# Design review: a nanobody against a lipocalin-like protein

The target was a lipocalin-like domain-containing protein from Pseudomonadota, possibly one domain of a longer chain. The site spanned strands, helices and loops, mixing nonpolar side chains with polar and charged ones.

Target sequence: MGDLAVQASDLIGEWKLDDFIVHRENGEAFHWPGEQSGTLIYTASGYVSVAQNRQPLANPSPEDAQRVSNFYTGRWRLGEEAGVVYHTALQSNVPAVIGQTMRREVEKLPDGRLKLSGQGLKESVTLIWSRLG

Starting nanobody (VHH): EVQLVESGGGLVQPGRSLTLSCAASGSTFSFIFQGWYRQAPGKQRELVAAIYFYLLLYADSVKGRFTISRDNAKNSIYLQMNSLRPEDTALYYCARVSVSSPGKLYWGQGTQVTVSS

Structure prediction before any mutation:
């Protein structure tokens, strides 16, 4: 098997959201319905920017738009553990998370895409990102 | 208007457990953030555990010991606190962010947890 370690150079750049996958407790996985939209940016100077919408937004009410949107910028670093990246939010559309460090499992897929995963209450969520440009 | 009421605090010995609960009443909202904060004397308030969209957040100091949960039928969130330590002594606050007012954090009045040998 080739090199599975993720290095900072593997993350640096601009990425678009391809897929939002929910993994249920029963082993089923499904793709979140509708058009997924997102941009993920890692800079060499240590900044991260996340902007995403996870469901169809055609003519949404302001409340619906807020419900499906997640926007934050902040600092990033690789964890000491293999396959982990930390994001510390500096700005967010949910101010309660400012100053909080969010842990993501990260994997570089064979096709060059990034797989980022997070733990939820009873499900896990995986986002698949492709490099822009 | 959302009103948040915490309960379940108390005095316990190190190594014991407590469950905090937080019920919301008043106007019904969808929440995009629901969590527990704590403030020890002389320290700034810090996030302990939260449900943020589809993800869980835990402070490093409580991972593996504390668990946040939610009961939608009772419009409540809970904090199960196991293996309590003296440094967990603090006033614990419930906080929520409504989807309709994402810049506003609603707070409860707090419930005291004291861990003393």
């Amino acid at each position: 098997m080739g090199d599975l370690a993720v290095q900072a150079s593997d993350l640096i750049g601009e990425w678009k959201l391809d897929d939002f996958i929910v993994h249920r407790e029963n082993g089923e996985a499904f793709h979140w319905p509708g058009e997924q939209s997102g941009t993920l940016i890692y800079t060499a100077s240590g900044y991260v920017s996340v902007a995403q919408n996870r469901q169809p937004l055609a003519n949404p009410s302001p409340e619906d738009a807020q419900r499906v949107s997640n926007f934050y910028t902040g600092r990033w670093r690789l964890g000491e553990e293999a396959g982990v990246v930390y994001h510390t939010a500096l700005q967010s559309n949910v101010p309660a998370v400012i100053g909080q460090t969010m842990r993501r499992e990260v994997e570089k897929l064979p096709d060059g895409r990034l797989k980022l995963s997070g733990q939820g209450l009873k499900e896990s969520v995986t986002l698949i990102w492709s490099r822009l440009g | 208007e959302v009103q948040l009421v915490e309960s379940g605090g108390g005095l316990v010995q190190p190594g014991r457990s407590l469950t905090l609960s937080c019920a919301a009443s008043g106007s019904t909202f969808s929440f995009i953030f629901q969590g527990w904060y704590r403030q020890a004397p002389g320290k700034q308030r810090e996030l302990v555990a939260a449900i943020y969209f589809y993800l869980l957040l835990y402070a490093d100091s409580v991972k593996g010991r504390f668990t946040i949960s939610r009961d939608n039928a009772k419009n409540s969130i809970y904090l199960q606190m196991n293996s309590l330590r003296p440094e967990d002594t603090a006033l614990y606050y419930c906080a929520r962010v409504s989807v309709s007012s994402p810049g506003k954090l609603y707070w409860g009045q707090g419930t005291q947890v004291t861990v003393s040998s």

Numbering is sequential along each chain and follows no antibody scheme. All structures and outcomes here were computed, and none was measured in an experiment. Each step was compared with the working design, the best variant up to that point.

## CDR2 and CDR3 side chains

Step 1, Y52→D in CDR2, was predicted to bind worse. The tyrosine had hydrogen-bonded to target N70 and rested against target V94, V97 and M102. The variant could not be placed reliably, but a short, charged side chain probably suited that nonpolar patch poorly.

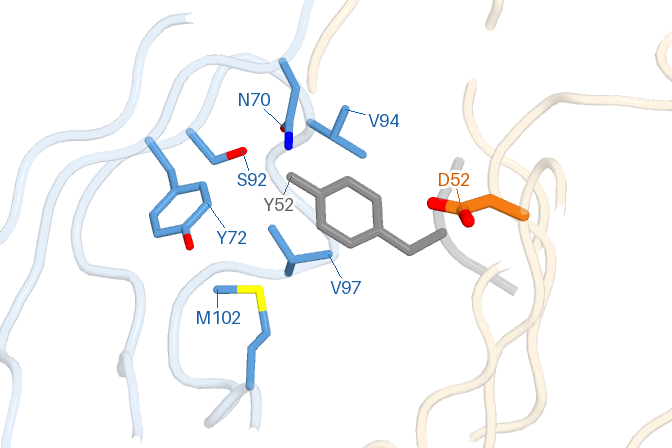
Y52→D laid onto the earlier pose near target N70, V94, V97 and M102, with the old side chain gray, the new orange and target residues blue. Only one of the repeated predictions is pictured each time, with dashes for its possible hydrogen bonds; the description keeps to bonds found in a majority of the models.

In step 2, V99→T in CDR3 was predicted to be harmful. Valine had lain against target E63, Q66 and R67. Threonine swaps a methyl for a hydroxyl, but without a dependable pose the cause stayed unclear.

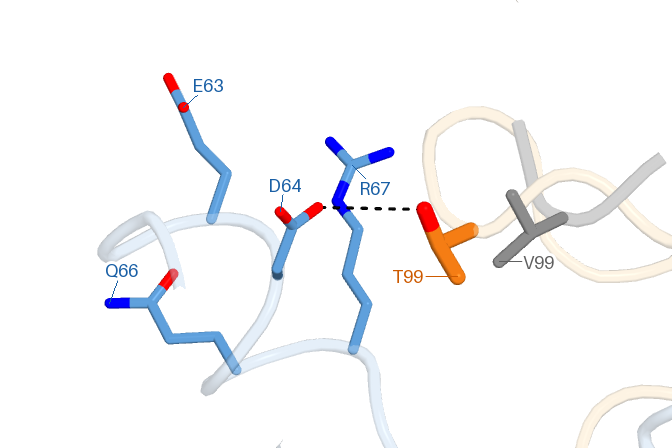
V99→T beside target E63, Q66 and R67.

Step 3 combined I51→V and Y52→V, giving an expected weaker binder. Binder I51 had touched target L121, and valine at 52 could not reproduce tyrosine's reach or hydroxyl. The pose was again uncertain, and neither substitution could be blamed alone.

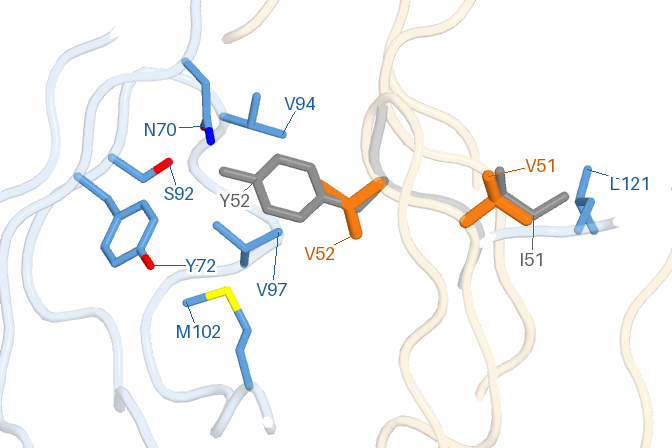
I51→V and Y52→V with target N70, V94, M102 and L121.

## CDR1 and the region around target V94

Step 4, I32→L in CDR1 with L55→A in CDR2, was predicted to be harmless. Leucine kept the contact with target V94, while alanine gave up target G118 and only grazed R104 and Q119. The large side chain at 55 thus seemed dispensable, though the pair was not carried forward.

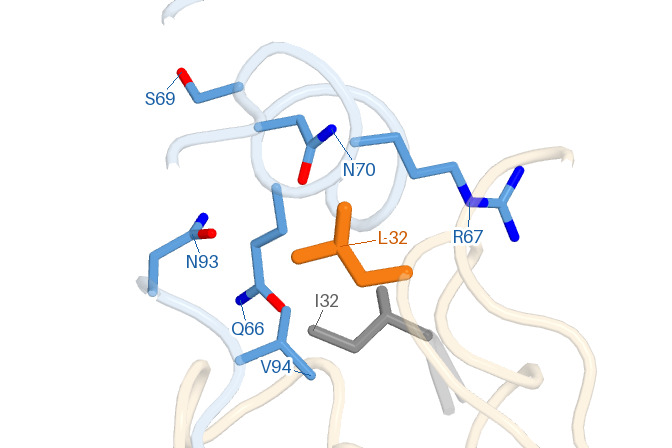
I32→L near target R67, N70 and V94.

With I32→F and L55→I, the step 5 variant was predicted to bind worse. A ring near target V94 or a β-branched residue near target G118 may have fitted badly, but no reliable pose supported either explanation.

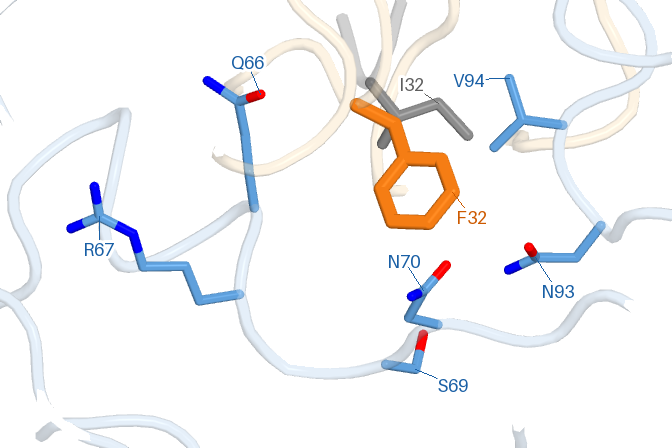
I32→F among target R67, N70 and V94.

Step 6, F33→L in CDR1, was predicted to be helpful and entered the working design. Phenylalanine had covered target V94, A96 and V97, whereas leucine only brushed the last two. The binder shifted, bringing its L55 onto target M102 and losing contacts from its F53, V99 and P102. The repositioning may have mattered, since the local contacts did not explain the gain.

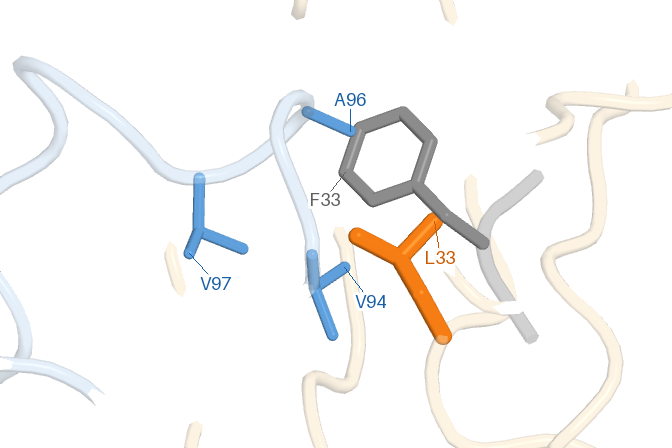
F33→L facing target V94, A96 and V97.

## CDR2 and the target's strands

Step 7 paired F53→D with Y54→F and was predicted to bind far better. Binder position 53 traded nonpolar contact with target F20 for a salt bridge to target R54. At binder position 54, tyrosine had hydrogen-bonded to target R104 and touched G118 and V125; phenylalanine instead settled against target F20, W32 and V125. Charge pairing beside a well-seated nonpolar ring plausibly explained the gain, though their shares were not separated. Both substitutions were kept.

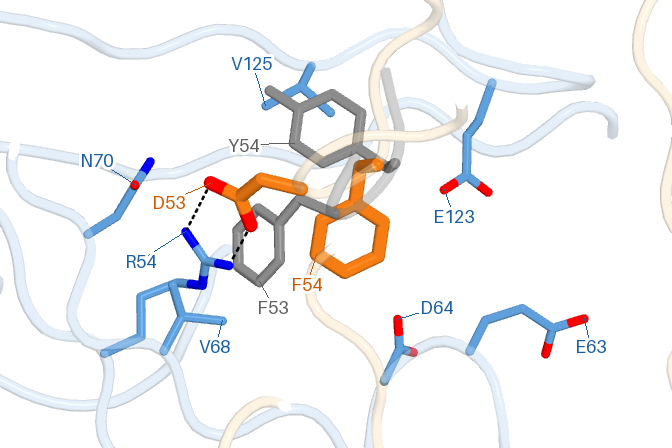
F53→D and Y54→F near target R54 and V125, with the old binder laid onto the new pose.

Step 8, L33→F with L55→D, yielded an expected stronger binder, which became the working design. The restored phenylalanine leaned on target A96 and V97. Binder L55 had contacted target G118, Q119 and V125, whereas aspartate met target M102 and formed a salt bridge with target R104. Pairing with another arginine was an attractive explanation, especially as leucine had earlier been preferred at 33, but the aspartate was never tried alone.

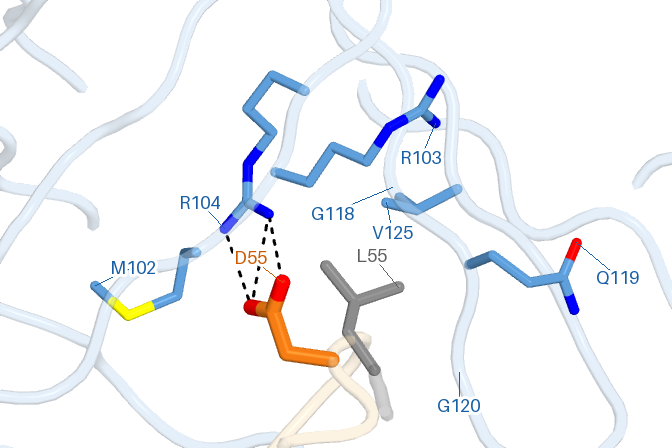
L55→D with target M102, R104, G118 and Q119.

The step 9 substitution, Y52→S, was predicted to be very harmful. Serine lost the hydrogen bond to target N70 and the packing against target V94 and V97, and scarcely reached target Q66. The salt bridge from binder D53 also disappeared, suggesting that tyrosine helped position its neighbor as well as making contacts of its own.

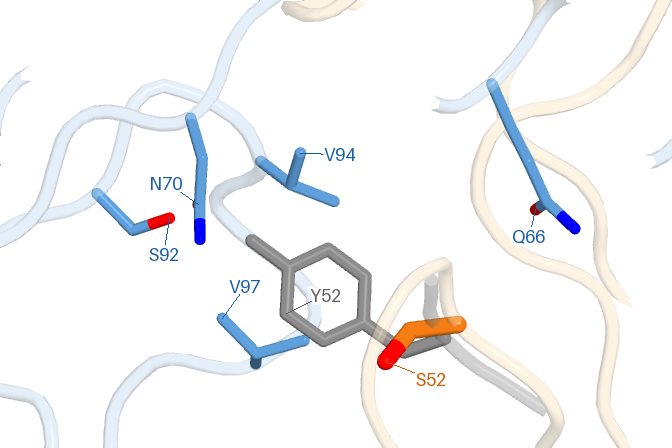
Y52→S near target Q66, N70, V94 and V97.

Step 10 introduced F54→N and L56→H, and a much weaker binder was expected. Binder F54 had nestled among target F20, V22, R67, S124 and V125, its backbone hydrogen-bonded to those of target Q119 and G120. Asparagine retained only V125. Histidine kept target G120 but lost L121, and the pose moved. More polar side chains probably served these nonpolar surfaces poorly.

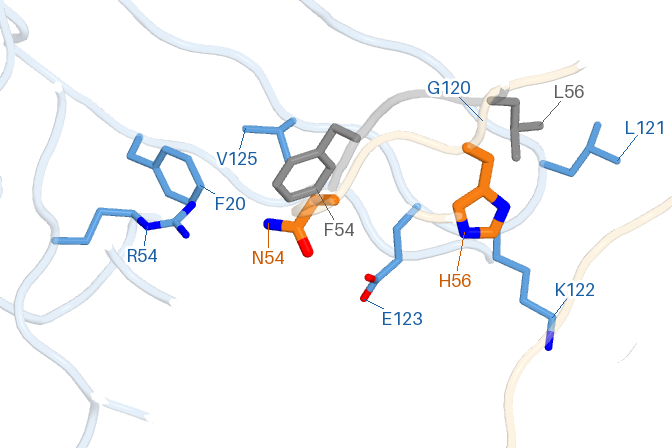
F54→N and L56→H beside target F20, G120, L121 and V125.

After D53→Y in step 11, the design was predicted to bind worse. The salt bridge to target R54 gave way to glancing contact with target Q66, R67 and S69. New CDR3 contacts apparently did not compensate, suggesting that charge mattered more than bulk at binder position 53.

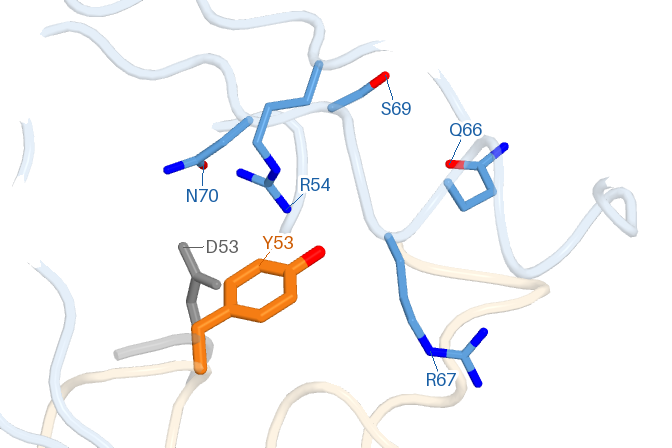
D53→Y with target R54, Q66, R67 and S69.

## Contacts across the CDRs

Step 12, I51→Y with G103→Y in CDR3, was predicted to bind far worse. Binder Y51 still met target L121. Glycine at 103 had skimmed target N93 and P95, while tyrosine reached target V68 and hydrogen-bonded to the target's S69 backbone. However, binder S30, L57 and R70 lost their packing against target Q66, Q100 and L121, respectively. Accommodating the rings may have cost more than it returned.

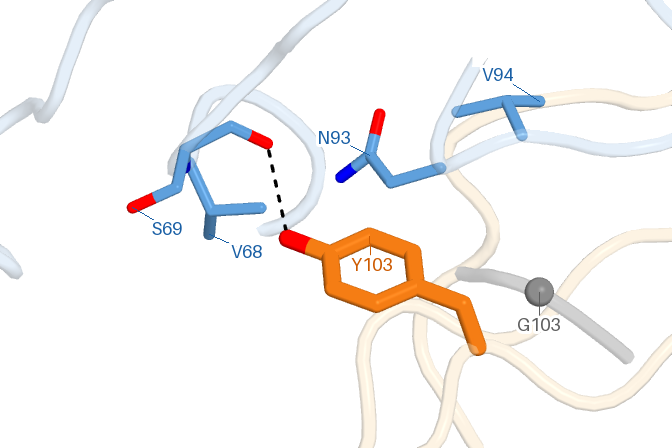
G103→Y near target V68 and S69, with the old binder laid onto the new pose.

Together, F33→Y and P102→A in step 13 were predicted to be harmful. Tyrosine preserved the contacts with target A96 and V97, while alanine lost proline's light touch on target N93, V94 and P95. These small differences left the result unexplained, although a hydroxyl near nonpolar residues or a looser CDR3 could have contributed.

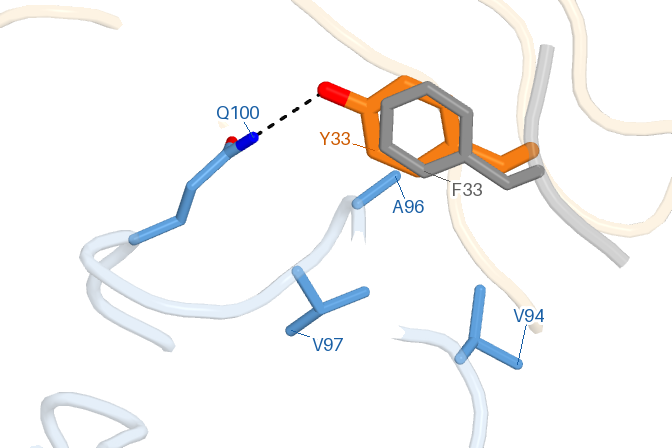
F33→Y against target V94, A96, V97 and Q100.

Step 14 made the single substitution F54→S, expected to give a much weaker binder. Like asparagine, serine kept only target V125, losing the ring's other contacts and the backbone hydrogen bonds. This isolated the importance of binder F54 and suggested that its ring also held the CDR2 backbone against the target.

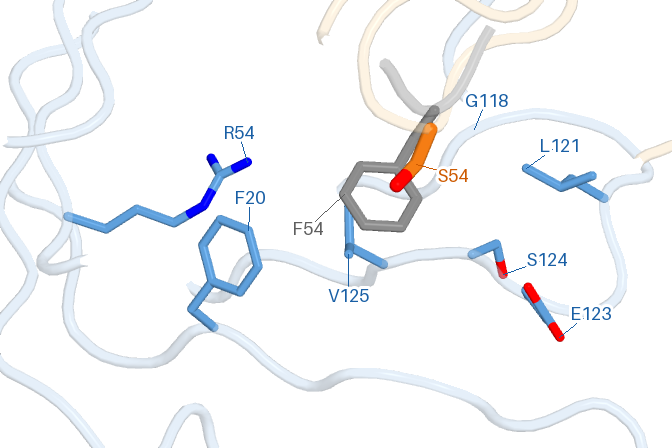
F54→S among target F20, S124 and V125.

## The CDR3 edge

G103→N, in step 15, was predicted to be harmless. Asparagine, like glycine, only brushed target N93 and P95, consistent with a peripheral position. Binder Q34 gained a hydrogen bond to target Q66 without evident benefit, and the substitution was not kept.

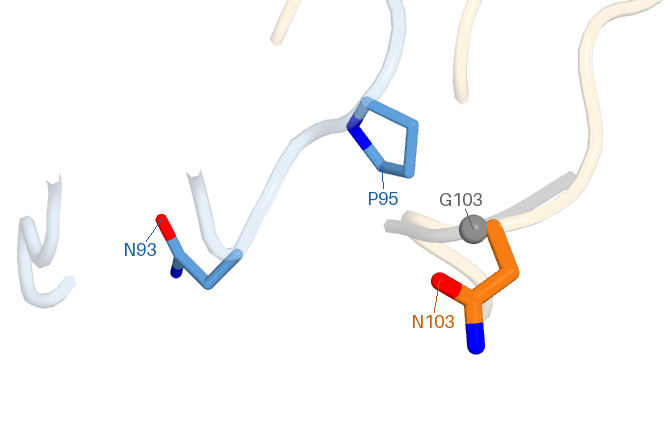
G103→N beside target N93 and P95.

Step 16, V99→L, was predicted to bind about as well as the working design. Valine had contacted target Q66 and V68; leucine stayed on Q66 and added a hydrogen bond to it through its own backbone. The exchange appeared even, and valine was retained.

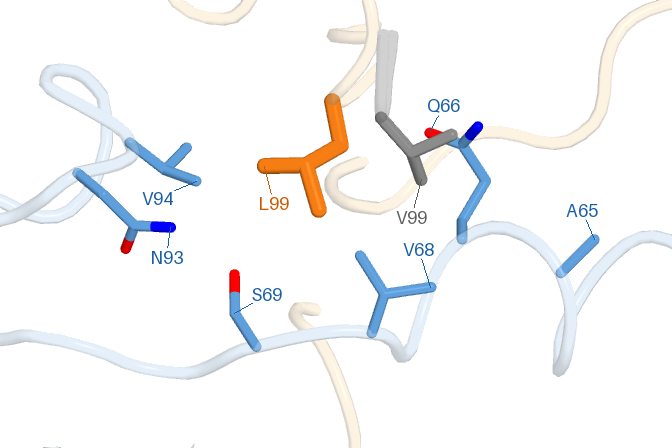
V99→L near target Q66 and V68.

## The interface as a whole

The best design came from step 8 and was predicted to bind far better than the start, with a confidently modelled interface. Since position 33 had reverted, its net substitutions were F53→D, Y54→F and L55→D.

Final sequence: EVQLVESGGGLVQPGRSLTLSCAASGSTFSFIFQGWYRQAPGKQRELVAAIYDFDLLYADSVKGRFTISRDNAKNSIYLQMNSLRPEDTALYYCARVSVSSPGKLYWGQGTQVTVSS

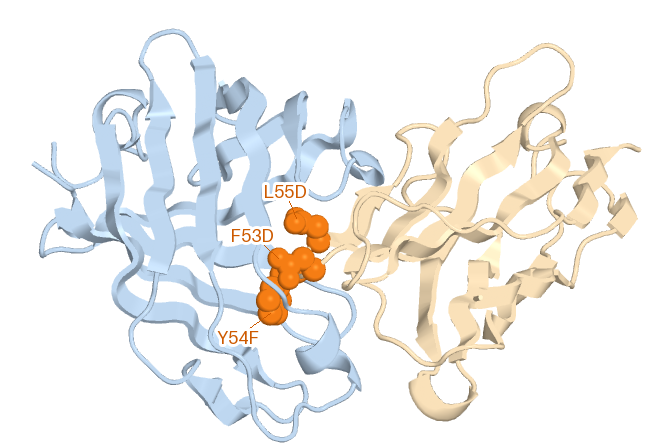
The final complex, with the target pale blue, the binder pale orange and side chains differing from the start as orange spheres.

The predictions favored an interface carried by CDR2. Binder position 52 called for tyrosine, bonding to target N70 while covering target V94 and V97. Position 54 called for a nonpolar ring among target F20, V22 and V125. Flanking aspartates at 53 and 55 paired with target R54 and R104, with more direct evidence for 53. Nonpolar binder residues supported this core: I51 and L56 on target L121, and F33 on target A96 and V97, although leucine at 33 did better in the starting background.

The predictions argued against small replacements at binder position 52, small polar ones at 54, and tyrosine in place of the acid at 53. Tyrosines introduced together at 51 and 103 were also disfavored. CDR3 tolerated leucine at 99 and asparagine at 103, but threonine at 99 fared worse in the starting design, and no step involving that loop improved predicted binding.